Student: The target is the nucleoside diphosphate kinase regulator from Erythrobacteraceae: MSNADQSRPAIHLLDSEADRIADLAYMSKAKAPQAAARLIEEIDRAQIHTSDSLPDDVVTMLSEVDFIDENSGTSRSVTLVWPSEANIDEGRLSILSLVGSGLIGMQQGSSIEWPDRSDTPHILRIEKVSQPARPATEGDNSL

The starting minibinder is: SEILRELAEVLRALRNGEISAEEAKEKIAELAEKLAEMERRRRGGPPPPVDRFFVLMLYESMFLGIEQRKSSEEIAEQGLRFLERQAREYRRQQ

Co-folded model of the target and the binder:
Amino acid sequence: MSNADQSRPAIHLLDSEADRIADLAYMSKAKAPQAAARLIEEIDRAQIHTSDSLPDDVVTMLSEVDFIDENSGTSRSVTLVWPSEANIDEGRLSILSLVGSGLIGMQQGSSIEWPDRSDTPHILRIEKVSQPARPATEGDNSL
Amino acid sequence: SEILRELAEVLRALRNGEISAEEAKEKIAELAEKLAEMERRRRGGPPPPVDRFFVLMLYESMFLGIEQRKSSEEIAEQGLRFLERQAREYRRQQ
Repeated sequence: MSNADQSRPAIHLLDSEADRIADLAYMSKAKAPQAAARLIEEIDRAQIHTSDSLPDDVVTMLSEVDFIDENSGTSRSVTLVWPSEANIDEGRLSILSLVGSGLIGMQQGSSIEWPDRSDTPHILRIEKVSQPARPATEGDNSL
Repeated sequence: SEILRELAEVLRALRNGEISAEEAKEKIAELAEKLAEMERRRRGGPPPPVDRFFVLMLYESMFLGIEQRKSSEEIAEQGLRFLERQAREYRRQQ
């Protein structure tokens, strides 16, 4: 159970991804224990959405995420991917990385704290979330 | 610039089989600490070609590659391409 106070909002997950993310986290407890533990904890408290109810600015698998390191002012962009698709020279960051496990389900404008051994933690703020293409027929028929 | 060169030297040593992937990972963690100290002591001036976040992304990529049993050559070549891309982007911003 997390020691964080109750002010930390639950993450948002697509129903079509939630089971696969959970399975991955449990299968990865030995190989990526820190990321797996984080994912299991957040999944247990997540709000599960259909694609129609998920806010457009929530990080999902294959989202492109622009963020800023509050400490340096440097901007970066990554695409959140499944582990087999990771390719750091193309900015494709695995969900099993510490950064990736912290980004999944977070909303634009949210911040994550990157652990730092120094006395000043790094704060990464999500500036923009760009979604991959979705079938347009479901999104166009809100009536 | 000096940190970028040192990262490349570590990755080339890994590619050439001179160090293990675990040793390379440890050396990159040491370079991240060195960069953090340099950033605390430096005031003003243009940002360096790499920052702590960049080095940590490289570190986690290597950790994941080790866990996925990628070869040392694959790990090193992916890292070297990542450094090359960063160096090119930095030069464009000059």

Tutor: All structures and binding effects discussed here come from computation, not measurement.

Student: What do L56A and S61G do? Both lie in binder helix 3, where Ser61 rests against target Ile88 and Leu56 has no stable contact.

Tutor: The mutant is inferior by the score and has no reliable pose. Glycine may loosen the helix, though either mutation could be responsible.

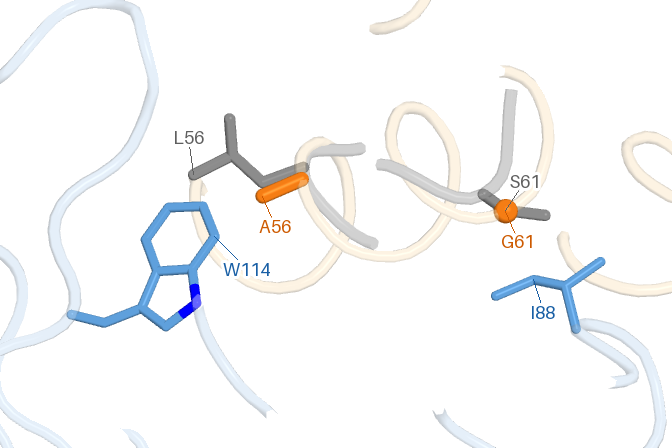
L56A and S61G near target Ile88 and Trp114, with old side chains gray, new ones orange and target residues blue. Here and below, any dashes link polar atoms that lie close in one sampled model; the description keeps to bonds found in a majority of the models.

Student: And D51E with L58P? The binder's loop residue Asp51 pairs with target Arg76, while Leu58 grazes target Ile88.

Tutor: Predicted binding is weaker, and the placement is uncertain. Proline probably disrupts helix 3.

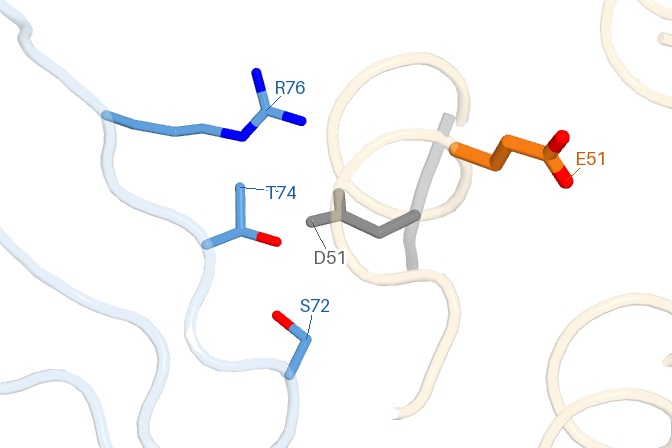
D51E, overlaid on the earlier pose, near target Ser72, Thr74 and Arg76.

Student: What about R40S, F54L, E60P and F82M? Phe54 touches target Arg76, Glu60 target Ser97 and Leu98, and Phe82 target Ile88. Arg40 has no steady partner.

Tutor: This mutant is far inferior by the score, with no dependable pose. Another proline inside helix 3 is one suspect.

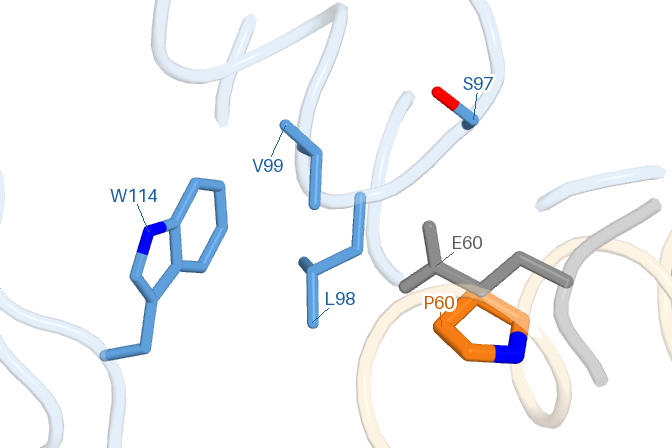
E60P near target Ser97, Leu98, Val99 and Trp114.

Student: Next come R52E and L64I in helix 3. Arg52 forms a salt bridge with target Asp116 and touches His122; Leu64 lies against target Leu96.

Tutor: The mutant is predicted to bind much more tightly and becomes the baseline. Glu52 only brushes target His122, while Ile64 meets target Ser94 and Leu96. Binder Phe63 gains target Ala32, and binder Gln68 gains target Pro83 and Ser84. Isoleucine's branching may seat the helix better, but the two mutations share the credit.

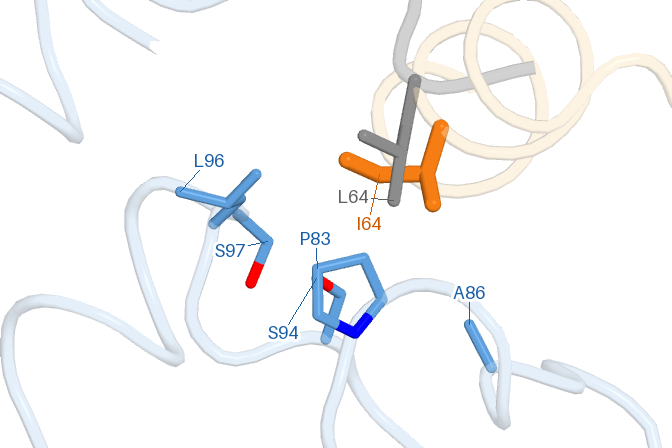
L64I near target Pro83, Ala86, Ser94 and Leu96.

Student: Suppose R40Y joins I64Q, replacing the noncontacting Arg40 and the isoleucine against target Ser94 and Leu96?

Tutor: The result is inferior by the score. Tyr40 finds no partner, and Gln64 touches target Ala86 and Ser94 but leaves Leu96. A polar amide probably suits that leucine poorly.

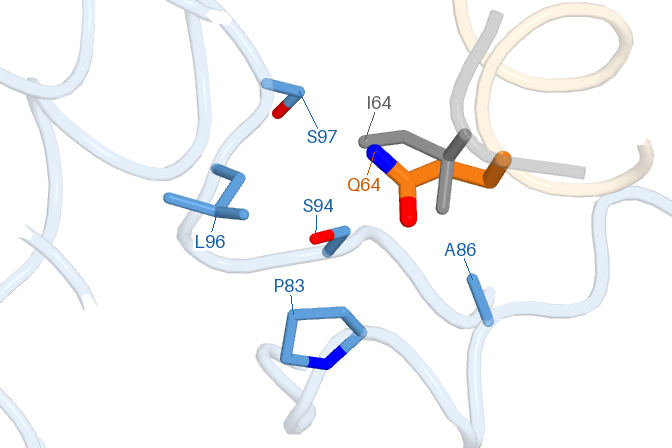
I64Q near target Ala86, Ser94 and Leu96.

Student: How about F53Y and F54Y? Phe53 nestles among target Phe67, Arg76, Val99, Trp114 and Leu124; Phe54 now only skims that arginine.

Tutor: Much weaker binding is predicted, without a trustworthy pose. The largely hydrophobic pocket around binder position 53 may not accommodate a hydroxyl.

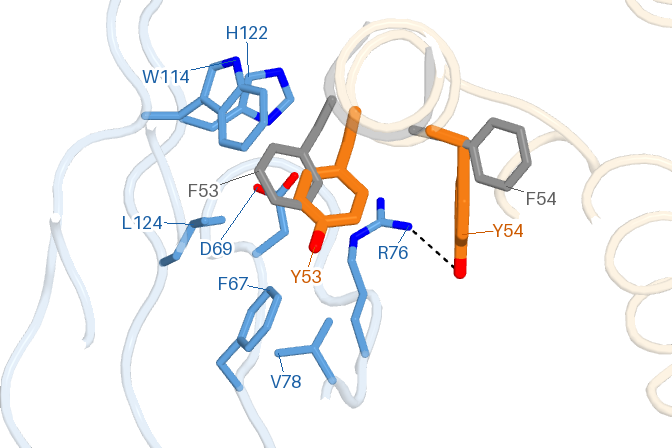
F53Y and F54Y near target Phe67, Arg76, Trp114 and Leu124.

Student: Then F53M with R81M? That changes the same pocket residue, plus a helix 4 arginine touching target Asp89.

Tutor: By the score it is far inferior, and its pose is unresolved. Flexible methionine may fill the pocket less well than a ring, and losing the charge near target Asp89 could also matter.

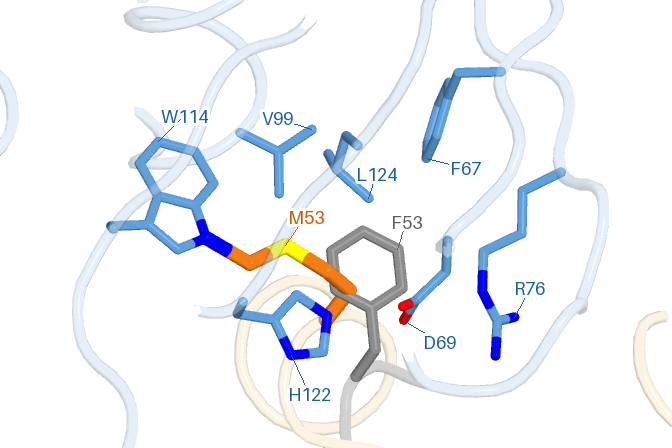
F53M near target Phe67, Val99, Trp114 and Leu124.

Student: What of R43H, F54M, E67N and Q86E? Arg43 has no steady contact, Phe54 and Gln86 graze target Arg76, and Glu67 meets target Lys31.

Tutor: This mutant is superior by the score, so all four carry forward. Glu86, in helix 4, forms a salt bridge with target Arg76, plausibly contributing to the gain. Met54 and Asn67 touch their old partners only lightly, and His43 has none. Binder Glu52 also gains a hydrogen bond to target Arg117's backbone.

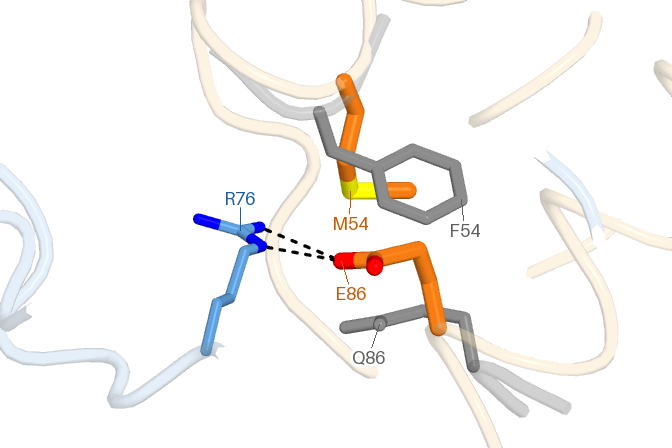
Q86E and F54M beside target Arg76.

Student: And L4E with Q68E? Leu4, in helix 1, has no target partner. Gln68 hydrogen-bonds to the backbone of target Pro83, Ser84 and Ala86.

Tutor: The pair is predicted to bind more tightly, giving a new baseline. Glu68 sits against target Pro83 and Ser84 without those hydrogen bonds, and Glu4 makes no contact. Binder Ile64 regains target Ser94, which the previous baseline had lost, but the contacts don't clearly explain the improvement.

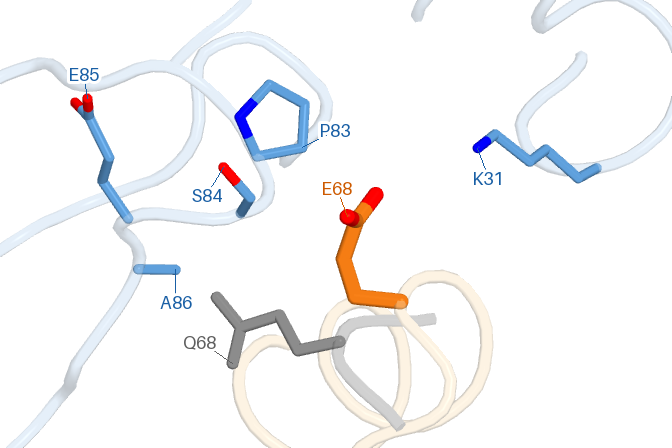
Q68E near target Lys31, Pro83, Ser84 and Ala86.

Student: What happens with I64L and R85K? Ile64 touches target Ser94 and Leu96. Arg85, in helix 4, holds target Asp89 through a salt bridge and a backbone hydrogen bond.

Tutor: Predicted binding becomes much weaker. Leu64 trades target Ser94 for Ser97, and Lys85 keeps the hydrogen bond but loses the salt bridge. Binder Phe63 also leaves target Ala32, suggesting that helix 3 sits differently.

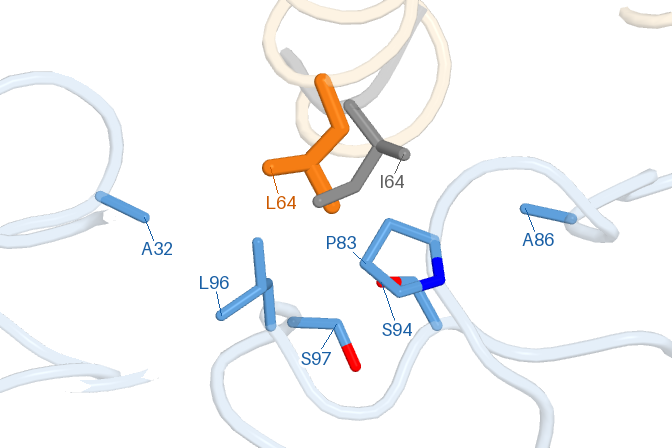
I64L near target Ala32, Ser94, Leu96 and Ser97.

Student: What if I64L comes with K70R instead? The loop residue Lys70 hydrogen-bonds to the backbone of target Ser84 and Ala86.

Tutor: That is also far inferior by the score. Leu64 retains only target Leu96, and Arg70 scarcely reaches target Ala86. Both leucine mutants lose target Ser94, which suggests that shape matters here, although neither isolates the mutation.

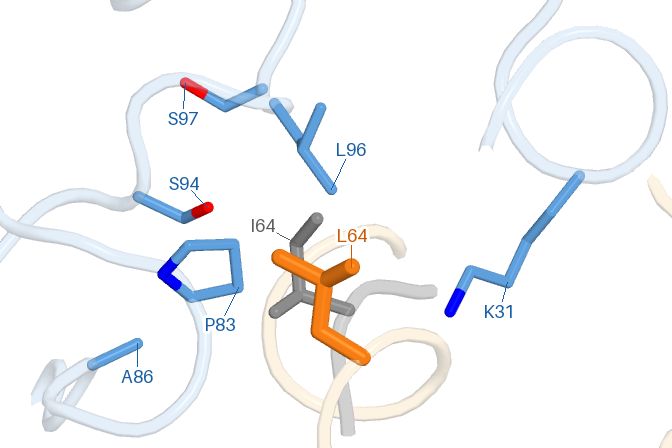
I64L near target Ala86, Ser94 and Leu96.

Student: Consider E52Y, I64S, N67F and E68Y. Glu52 now touches target Trp114, Asp116 and His122 and forms a salt bridge with Arg117. Ile64 meets target Ser94 and Leu96, Asn67 bonds to target Lys31's backbone, and Glu68 meets target Pro83 and Ser84.

Tutor: The mutant is predicted to bind far more weakly. Tyr52 keeps target Trp114 and His122 but loses Arg117, and Ser64 loses both partners. Phe67 touches target Lys31 without the hydrogen bond, and Tyr68 just brushes target Pro83. These losses probably add up.

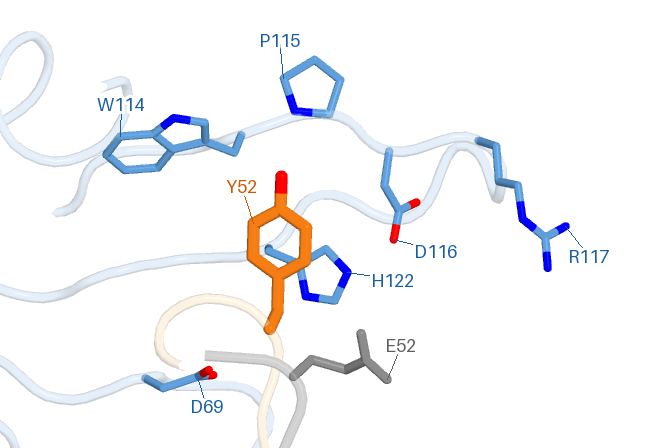
E52Y near target Trp114, Asp116, Arg117 and His122.

Student: What about L11A in helix 1 and S71P in the loop before helix 4? Neither original residue steadily touches the target.

Tutor: The score rates this far inferior, and no convincing pose emerges. Contacts don't explain it; a smaller core residue or a stiffened loop might disturb the binder's fold.

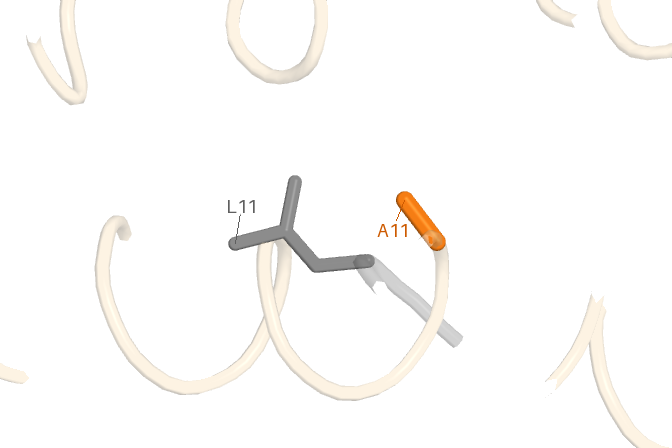
L11A, with no target residue close enough to draw.

Student: And E52L, F53L, R85H and E86R? Glu52, Arg85 and Glu86 pair with target Arg117, Asp89 and Arg76 respectively, while Phe53 fills the pocket.

Tutor: Binding is predicted to be much weaker. Leu53 keeps the pocket contacts, but all three salt bridges disappear, and Arg86 puts positive charge beside target Arg76. Lost charge pairing is a likely cause.

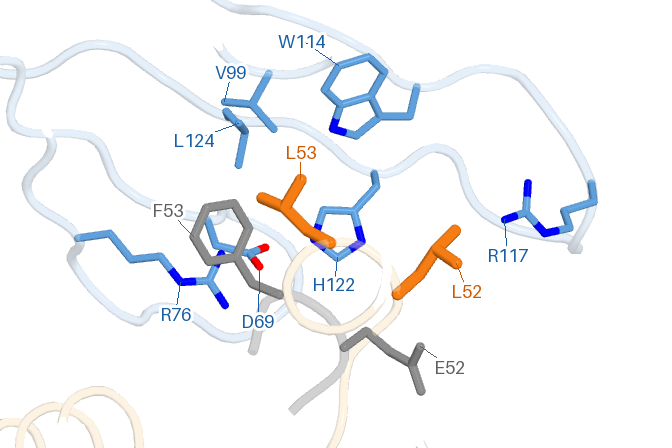
F53L and E52L near target Arg76, Trp114, Arg117 and Leu124.

Student: How do E26D, V55Q, M57F and R85T fare? Glu26, in helix 2, pairs with target Arg117, which Val55 grazes. Met57 lies against target Ile88 and Leu93, and Arg85 holds target Asp89.

Tutor: They are far inferior by the score, leaving the pose in doubt. A rigid ring may not fit where Met57 does, and the shorter residues at 26 and 85 may miss their partners.

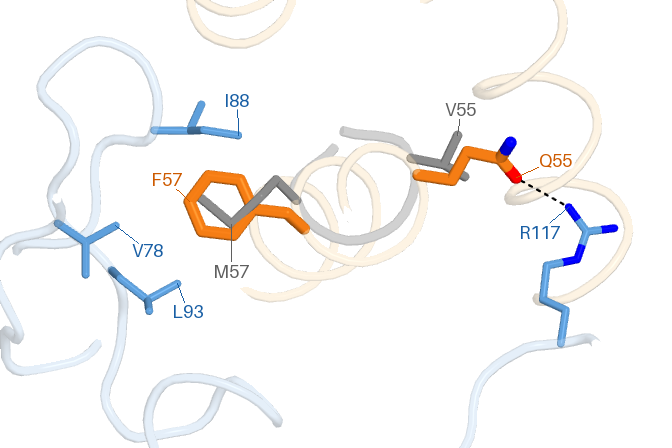
M57F and V55Q near target Ile88, Leu93 and Arg117.

Student: What about just F53L and R85K, changing the pocket ring and the arginine on target Asp89?

Tutor: The prediction is weaker binding. Leu53 still touches target Phe67, Arg76, Trp114 and Leu124, but may fill that space less fully. Lys85 only skims target Asp89, Glu90 and Gly91.

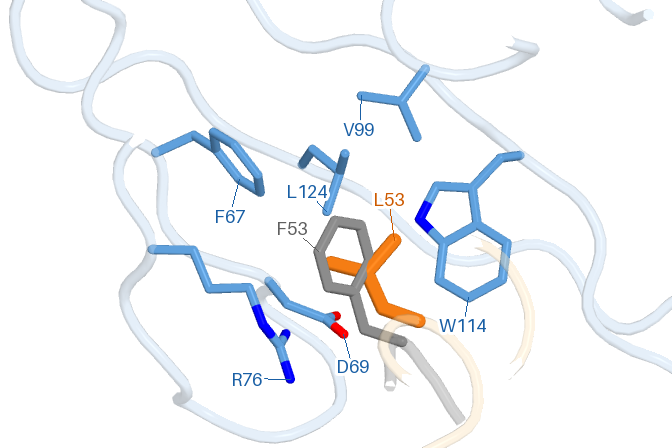
F53L near target Phe67, Arg76, Trp114 and Leu124.

Student: And E60Y with E86G? Glu60 touches target Ser97 and bonds to Leu98's backbone; Glu86 pairs with target Arg76.

Tutor: This mutant proves far inferior by the score. Tyr60 rests on target Ser97 and Leu98 and hydrogen-bonds to Gln34, while Gly86 touches nothing. The new bond probably cannot offset losing the backbone bond and salt bridge.

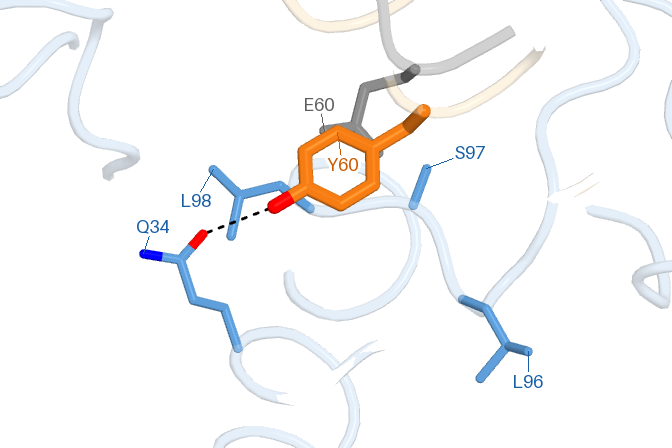
E60Y near target Gln34, Ser97 and Leu98.

Student: What do F63V, N67A, S72P and R85K do? Phe63 touches target Ala32, Asn67 bonds to target Lys31, Arg85 holds target Asp89, and Ser72 has no partner.

Tutor: Predicted binding is essentially unchanged, and the baseline stays. Val63 loses its contact, Ala67 still touches target Lys31, Pro72 touches nothing, and Lys85 keeps only the backbone hydrogen bond. The lost contacts seem dispensable or compensated, so R85K may not be what hurts the earlier mutants containing it.

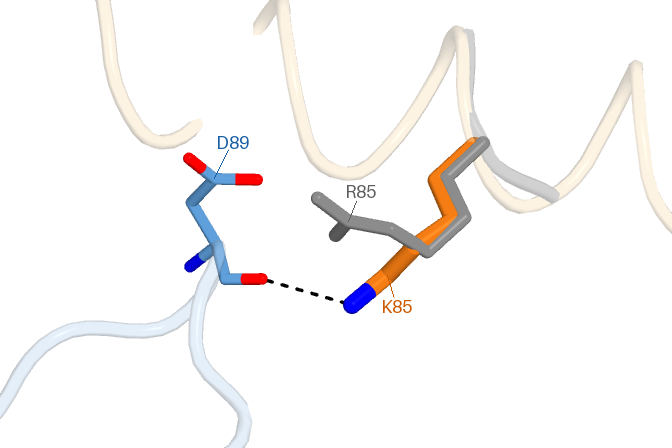
R85K beside target Asp89.

Student: Which design is best overall?

Tutor: The baseline carrying L4E, R43H, R52E, F54M, L64I, E67N, Q68E and Q86E. It has a confidently modelled interface and is predicted to bind much more tightly than the start: SEIERELAEVLRALRNGEISAEEAKEKIAELAEKLAEMERRRHGGPPPPVDEFMVLMLYESMFIGINERKSSEEIAEQGLRFLEREAREYRRQQ

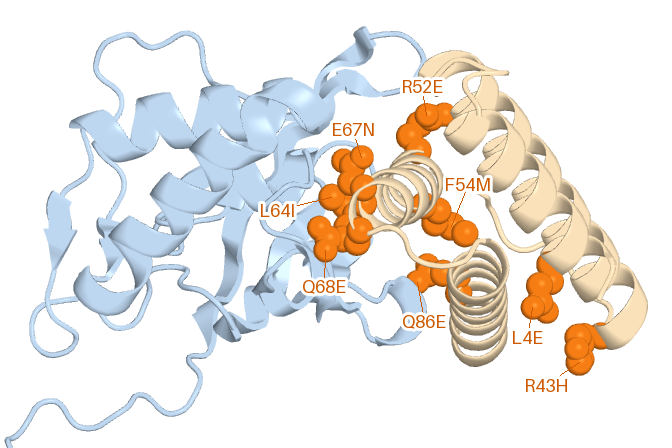
The final complex, with the target pale blue, the binder pale orange and side chains that differ from the start as orange spheres.

Student: So what does this target want from a binder?

Tutor: The predictions favor hydrophobic anchors on helix 3: Phe53 in the pocket of target Phe67, Trp114 and Leu124, Met57 against target Ile88 and Leu93, and Ile64 against target Ser94 and Leu96.

Around those, they favor acidic binder residues at 26 and 52 for target Arg117, and at 51 and 86 for target Arg76. Binder Arg81 and Arg85 face target Asp89, though lysine at 85 can be tolerated. Binder Glu60 and Lys70 supply hydrogen bonds to the target backbone, while positions 63 and 67 appear more forgiving.

Since the mutations come in groups, individual preferences remain inferences. The predictions argue against proline or glycine within helix 3, replacing Phe53, leucine or polar residues at 64, and removing or reversing the charge at 86.